Interviewer: The target is general stress protein CsbD from Sphingobacteriaceae: MINFKIQSQDWPVLKLKLQRKYNHLTDEDLKFNEGQEEELLQRLAKRLHRKVDYVLFTLSKEMADLSSNRL

The starting nanobody, numbered sequentially along its chain, is: QVQLQESGGGLVQAGGSLRLSCTTSGRTFSIFFMSWFRQAPGEEREFVGAISGSGDSTYYADSVKGRFTISRDNAKNTFYLQMNSLKTEDTAVYYCAASIIDISSGNYLKVYWGQGTQVTVSS

Modelled complex:
């Protein structure tokens, strides 16, 4: 169960970072609107052949990178 | 409003060990991940490792696997980075970062940073 949200304004940059790291992810794999966090996580876990915990870690890491790069 | 305070940095000889601490303070909160990053002069900030808020999972950059260990002490609200077999390449300012769920903003994921602690590894 996922109880957090990704802001719509953050998603375009986060999507780009994910595509650079995992160059086989398509725009369809990375479809997202606010409220669809669980669906996104499950889809990415499947596409990356990883557990949801890994995808959560990856998103958290890229969000941290985004925060630091804002400077 | 989460405050992070790193400590334990310093000068150490190559091959040595050092333990960094990151103490969290503020109101009651849920930490989603606690991470360590580092930044050497002239370089971009680099991910070092992370531990999940549940404590079940740890993650490390390839450059530190087998040498660094992240742990936590829930009773002290403190996270640790144990650095063994240090190399001159490990010289950097080390930062802890907390990814938390901010209930006051509708459960948006937010990241808070410490001020950093210098680690210098001499040959």
């Amino acid at each position: 169960m996922i109880n957090f949200k990704i802001q719509s304004q953050d998603w375009p940059v986060l999507k780009l970072k994910l595509q650079r790291k995992y160059n086989h992810l398509t725009d369809e794999d990375l479809k997202f609107n606010e409220g669809q966090e669980e669906e996104l996580l499950q889809r990415l876990a499947k596409r990356l052949h990883r557990k949801v915990d890994y995808v959560l870690f990856t998103l958290s890491k890229e969000m941290a990178d985004l925060s630091s790069n804002r400077l | 409003q989460v405050q992070l305070q790193e400590s334990g940095g310093g000068l150490v000889q190559a091959g040595g060990s050092l333990r960094l601490s990151c103490t969290t303070s503020g109101r009651t909160f849920s930490i989603f991940f606690m991470s360590w990053f580092r930044q050497a002069p002239g370089e971009e900030r680099e991910f070092v490792g992370a531990i999940s808020g549940s404590g079940d999972s740890t993650y490390y950059a390839d450059s530190v696997k087998g040498r660094f260990t992240i742990s936590r002490d829930n009773a002290k609200n403190t996270f640790y980075l144990q650095m063994n077999s240090l190399k001159t390449e490990d010289t950097a300012v080390y930062y802890c970062a907390a990814s938390i769920i901010d209930i006051s903003s509708g459960n948006y994921l937010k990241v808070y940073w410490g001020q950093g602690t210098q680690v210098t590894v001499s040959s």

Designer: All structures and binding effects here are computed, not measured.

Interviewer: The first trial is F32M/A50L/S99T. The binder's Phe32 in CDR1 touches target Phe4 and Leu56, Ala50 in CDR2 meets target Phe57, and Ser99 in CDR3 grazes target Ser60. How would these substitutions change the interaction?

Designer: They are predicted to weaken it, so the starting design remains the incumbent. The variant cannot be placed reliably on the target, which leaves the cause open.

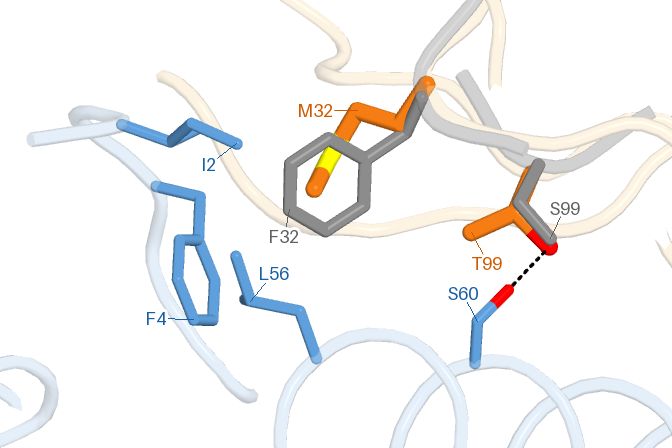
F32M and S99T near target Phe4, Leu56 and Ser60, with old side chains gray, new ones orange and target residues blue. Dashes in these pictures mark polar contacts in a single prediction; the text counts only contacts that most of the models share.

Interviewer: The binder's Phe33 in CDR1 lies against target Leu56, Phe57 and Ser60, Tyr59 in CDR2 against target Tyr54 and Phe57, and Ile101 in CDR3 against target Phe4. What happens with F33L/Y59M/I101P?

Designer: Predicted binding gets weaker. The new contacts are uncertain, but removing both rings beside target Phe57 may cost packing, and proline could distort CDR3.

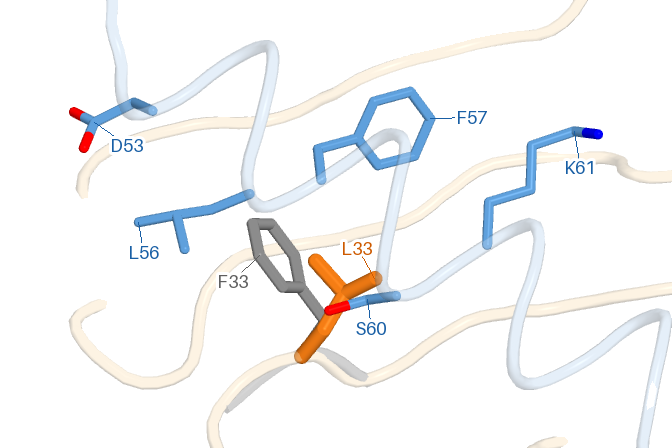
F33L laid onto the incumbent's pose, beside target Leu56, Phe57 and Ser60.

Interviewer: F33M/Y59I/Y108Q changes those same rings plus Tyr108 in CDR3, which lies along target Lys5, Ile6 and Gln7 and hydrogen-bonds to target Glu34. Does this variant retain less affinity than the incumbent?

Designer: Yes, it is predicted to retain less. No dependable arrangement emerges, though I suspect these replacements cannot supply the broad, flat surfaces of aromatic side chains.

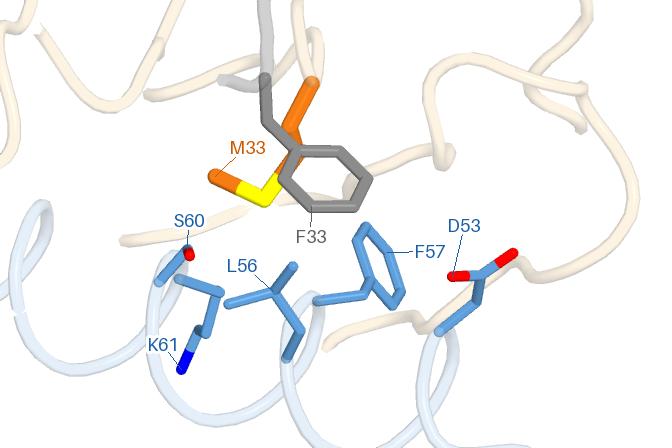
F33M beside target Leu56, Phe57 and Ser60.

Interviewer: Label S99G/I101V/Y108D as gain, loss or neutral. These CDR3 positions meet target Ser60, Phe4 and the patch around Glu34, respectively.

Designer: A large predicted loss, with the geometry unresolved. Aspartate at binder position 108 would give up the ring and might repel target Glu34, but the other substitutions could contribute too.

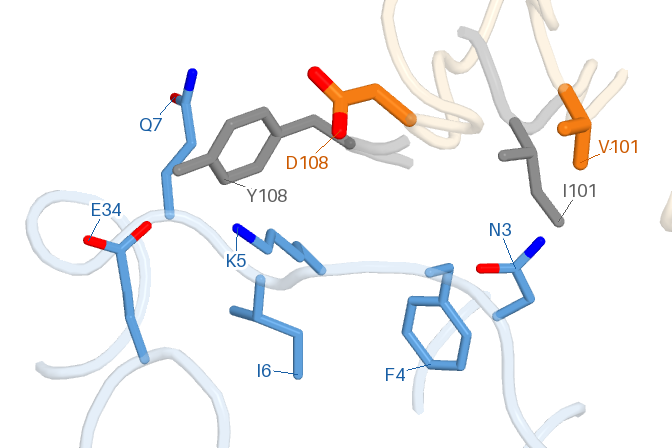
Y108D and I101V laid onto the incumbent's pose, near target Phe4, Lys5 and Glu34.

Interviewer: I need a binder at least as good as the incumbent. Does F32L alone, replacing the ring that touches target Phe4 and Leu56, clear that bar?

Designer: Yes, and it surpasses it in the predictions, becoming the incumbent. The binder's Leu32 keeps the contact with target Leu56 and lets go of Phe4. A smaller hydrophobic side chain may fit more comfortably, though the contacts alone don't explain the gain.

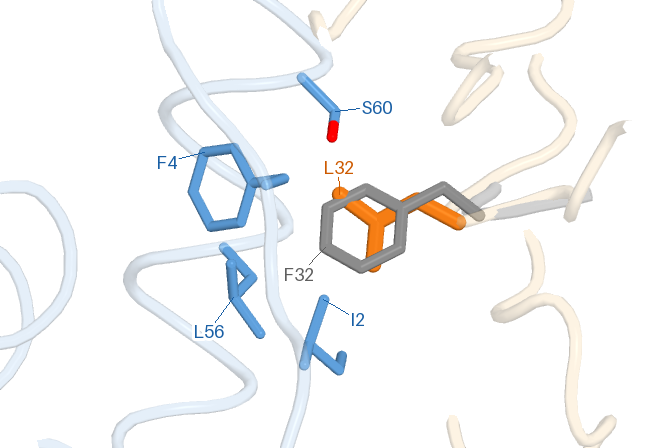
F32L near target Phe4 and Leu56.

Interviewer: In CDR3, Val111 sits against target Met63 and Ala64, Ser99 skims target Ser60, and Tyr108 reaches target Glu34. Were the binder to carry S99Q/Y108K/V111Y, how would it fare?

Designer: Likely far worse than the incumbent. The prediction settles on no clear complex. Glutamine and tyrosine may crowd the target helix, while lysine, despite a charge that could suit Glu34, lacks the old ring.

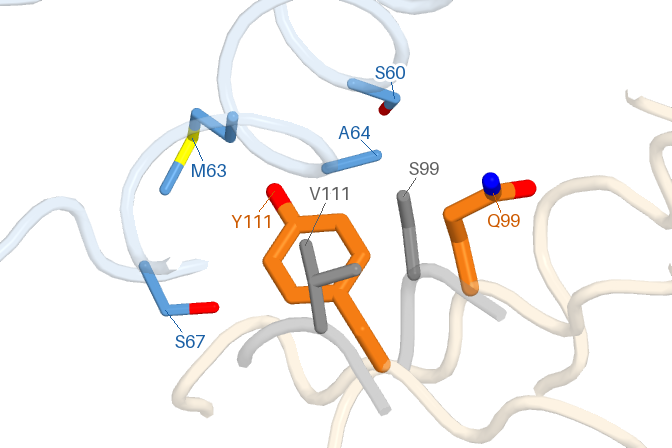
V111Y and S99Q beside target Ser60, Met63 and Ala64.

Interviewer: How would F33D/I101L/G106R change the interaction? The binder's Phe33 covers target Leu56, Phe57 and Ser60, Ile101 meets target Phe4, and Gly106 in CDR3 brushes target Lys5.

Designer: It would weaken it greatly, by prediction. Without a trustworthy structure I can only infer why: aspartate is costly to bury against hydrophobic residues, and arginine brings positive charge near target Lys5.

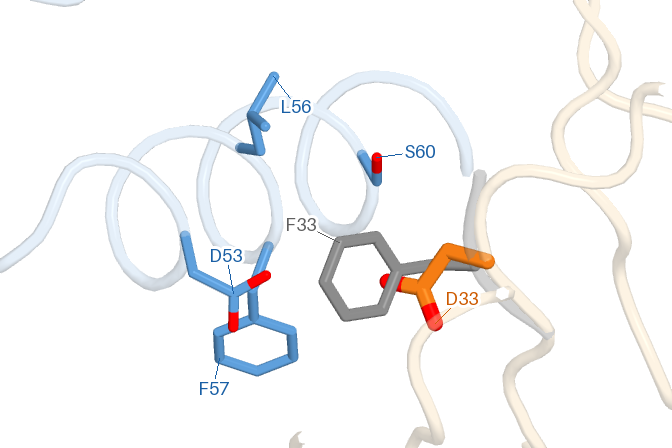
F33D laid onto the incumbent's pose, near target Asp53, Leu56 and Phe57.

Interviewer: The binder's Leu32 touches target Leu56. In CDR2, Ser57 and Tyr59 both hydrogen-bond to target Asp53, with the tyrosine also against target Tyr54 and Phe57. What happens if we go with L32S/S57H/Y59H?

Designer: Computed binding gets much weaker, and the binder's placement is uncertain. Serine offers little hydrophobic surface, and the histidines may not reproduce the geometry of the hydroxyl bonds to target Asp53.

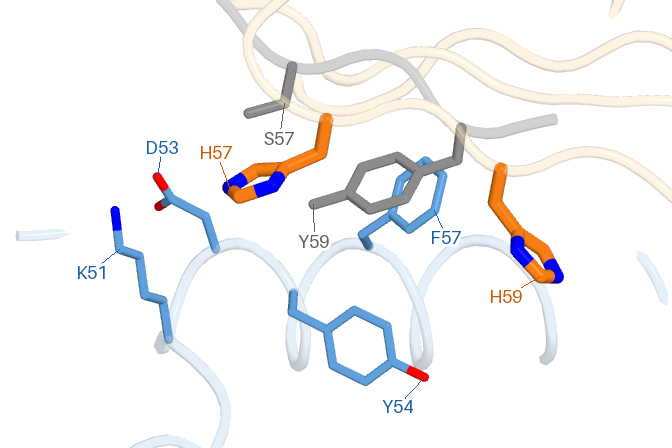
Y59H and S57H near target Asp53, Tyr54 and Phe57.

Interviewer: Next is L32F/S99V/S104D. The binder's Leu32 rests on target Leu56, Ser99 only grazes target Ser60, and Ser104 in CDR3 has no lasting contact. Does this variant retain less affinity?

Designer: No, it is predicted to hold far more, and it becomes the incumbent. The restored Phe32 touches target Phe4, Leu56 and Ser60, and Val99 settles against target Ser60. The binder's Asp104 finds no consistent partner, while its Tyr59 now bonds to the backbone of target Asp53.

This design differs from the start only by S99V/S104D. Valine filling space against the helix is the likelier explanation, but the two are not separated.

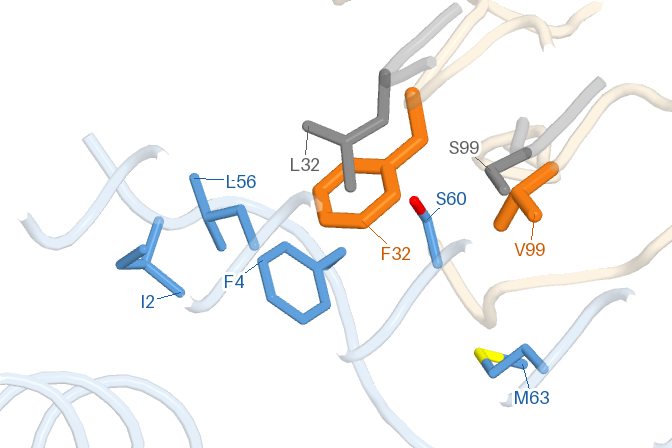
L32F and S99V near target Phe4, Leu56 and Ser60.

Interviewer: Lys110 in CDR3 makes only glancing contact with target Gln7. Is K110H a gain, a loss or neutral?

Designer: A predicted loss, so lysine stays. Histidine forms a hydrogen bond to target Gln7, so the contacts don't account for the result. An added bond need not help, since polar groups must give up water to make it.

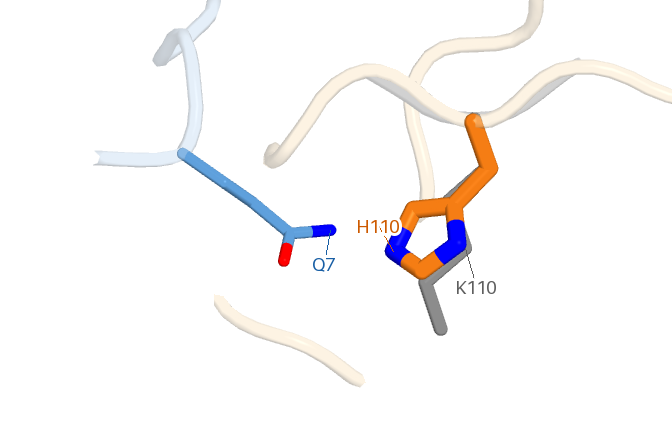
K110H beside target Gln7.

Interviewer: The binder's Phe32 and Phe33 together cover target Phe4, Leu56, Phe57 and Ser60, and its Val111 touches target Met63, Ala64 and Ser67. Is F32L/F33Y/V111A at least as good as the incumbent?

Designer: Yes, it is predicted to surpass it, and all three substitutions carry forward. Tyr33 keeps the old ring's contacts and adds a hydrogen bond to target Asp53. Leu32 now touches only target Phe4, and Ala111 only target Met63.

Elsewhere in the binder, Tyr59 returns to the side chain of target Asp53, Val99 reaches target Met63, and Trp113 bonds to the backbone of target Ala64. The new hydroxyl plausibly helps, and alanine may let its neighbors settle closer, but no single substitution can take the credit.

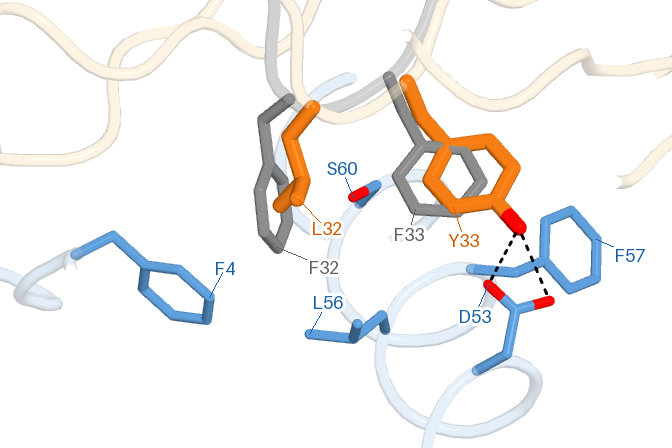
F33Y and F32L near target Phe4, Asp53, Leu56 and Phe57.

Interviewer: In CDR3, Ile101 and Leu109 both touch target Phe4, Leu109 shares a backbone hydrogen bond with target Lys5, and Lys110 skims target Gln7 and Met63. How would a binder carrying I101L/L109F/K110D fare?

Designer: Likely far worse than the incumbent, with no convincing predicted complex. Reshaping the side chains around target Phe4 could disturb the backbone pairing, and the charge reversal may add to the cost.

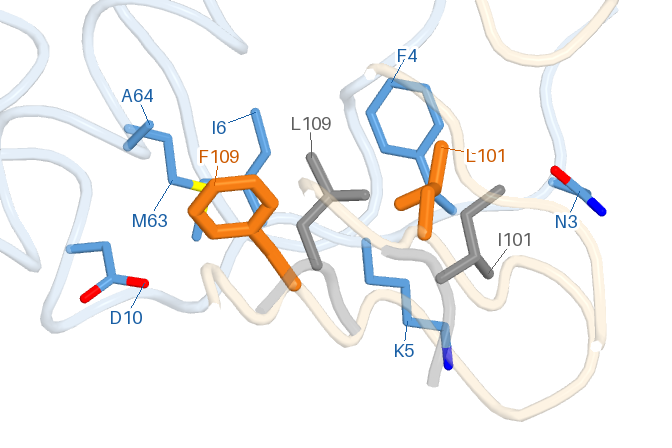
L109F and I101L laid onto the incumbent's pose, near target Phe4, Lys5 and Met63.

Interviewer: The binder's Tyr33 and Tyr59 each bond to target Asp53 and lean on target Phe57, while its Leu109 holds target Phe4 and Lys5. How would Y33L/Y59V/L109R change the interaction?

Designer: It is expected to weaken it sharply. I can't assign new contacts, but leucine and valine have neither ring nor hydroxyl, and arginine would put a charge beside the target's hydrophobic Phe4.

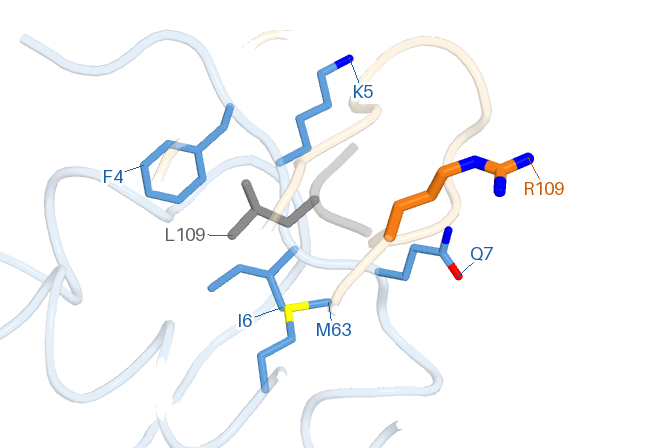
L109R laid onto the incumbent's pose, near target Phe4, Lys5 and Met63.

Interviewer: What happens to binding with A97G/G106Y/L109D? In CDR3, Ala97 and Gly106 lightly brush target Ala64 and Lys5, respectively, and Leu109 lies against target Phe4.

Designer: It gets much weaker in the prediction, and the binding arrangement is unclear. Once more a charged residue replaces that leucine, a plausible cause, although either glycine change could also alter the loop's shape.

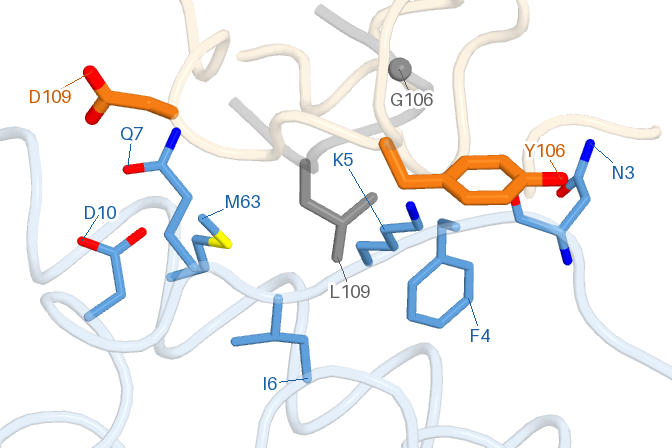
L109D and G106Y laid onto the incumbent's pose, near target Phe4, Lys5 and Ile6.

Interviewer: Y59S alone replaces the binder tyrosine that bonds to target Asp53 and rests against target Tyr54 and Phe57. Does this variant retain less affinity?

Designer: Yes, far less, as computed. Ser59 makes no sustained contact. The binder's Tyr33 also loses target Asp53 and Leu56, and its Phe47 loses target Phe57. New contacts from binder Tyr33, Ser57 and Trp113 to target Lys61, Phe57 and Ser67, respectively, don't compensate. Serine keeps a hydroxyl but seems too short to deliver it, and the ring probably helps seat its neighbors.

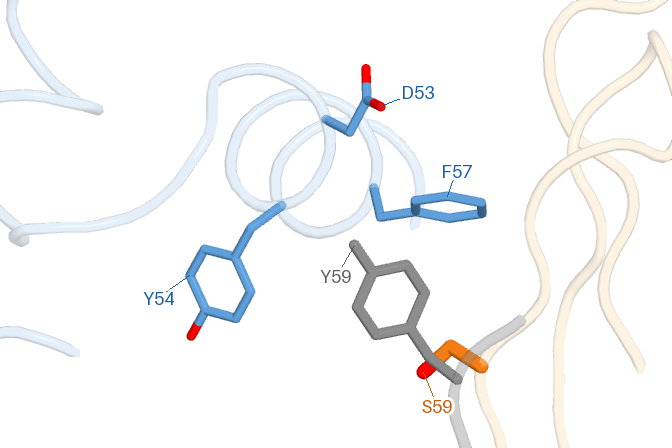
Y59S near target Asp53, Tyr54 and Phe57.

Interviewer: Label L109F alone as gain, loss or neutral. The binder's leucine touches target Phe4 and pairs with the backbone of target Lys5.

Designer: A large predicted loss. Phenylalanine reaches target Phe4, Ile6, Leu56 and Met63, but the backbone bond disappears. Binder Leu32 loses target Phe4 and Val99 loses target Met63, although Ala111 gains target Ala64. The ring may act as a wedge, touching more of the target while pushing the backbones apart.

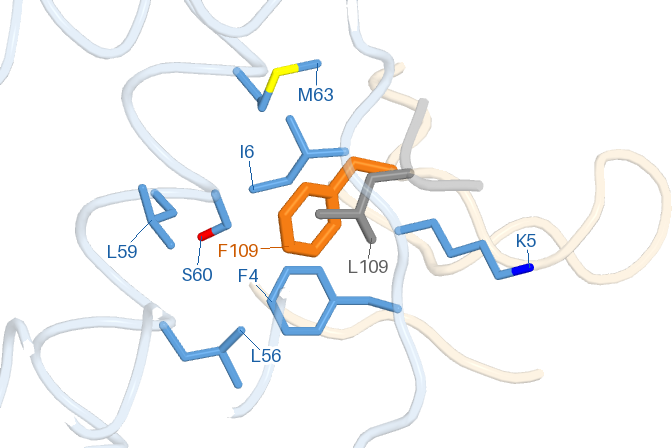
L109F among target Phe4, Lys5, Ile6, Leu56 and Met63.

Interviewer: Which design ranks best overall?

Designer: The incumbent from the F32L/F33Y/V111A trial, predicted to bind far better than the start. Altogether it carries F32L/F33Y/S99V/S104D/V111A: QVQLQESGGGLVQAGGSLRLSCTTSGRTFSILYMSWFRQAPGEEREFVGAISGSGDSTYYADSVKGRFTISRDNAKNTFYLQMNSLKTEDTAVYYCAAVIIDIDSGNYLKAYWGQGTQVTVSS

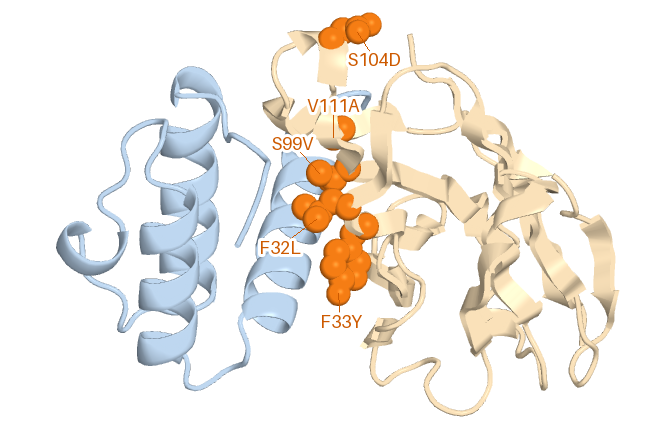
The final complex, with the target pale blue, the binder pale orange and side chains that differ from the start as orange spheres.

Interviewer: What does this target want from a binder?

Designer: The predictions favor aromatic rings around target Phe57 and hydroxyls that reach target Asp53. The binder's Tyr33 and Tyr59 supply both, supported by its Phe47 and Ser57, with the most direct evidence for Tyr59.

Along the target's N-terminal loop, they favor a CDR3 whose Asn107 and Leu109 pair with the backbone of target Lys5. The binder's Leu32, Ile101 and Leu109 give target Phe4 aliphatic partners, while its Tyr108 bonds to target Glu34. Phenylalanine also appears workable at binder position 32.

Against the target helix at Ser60 and Met63, compact side chains such as Val99 and Ala111 appear to suit, though neither is tested alone. The framework contributes too, with Phe37 and Trp113 against target Ala64 and Arg45 in a salt bridge with target Asp65.

The predictions disfavor serine at binder position 59, phenylalanine at 109 and histidine at 110. Less directly, the combined substitutions argue against a charge at 109 or giving up the rings at 33 and 108.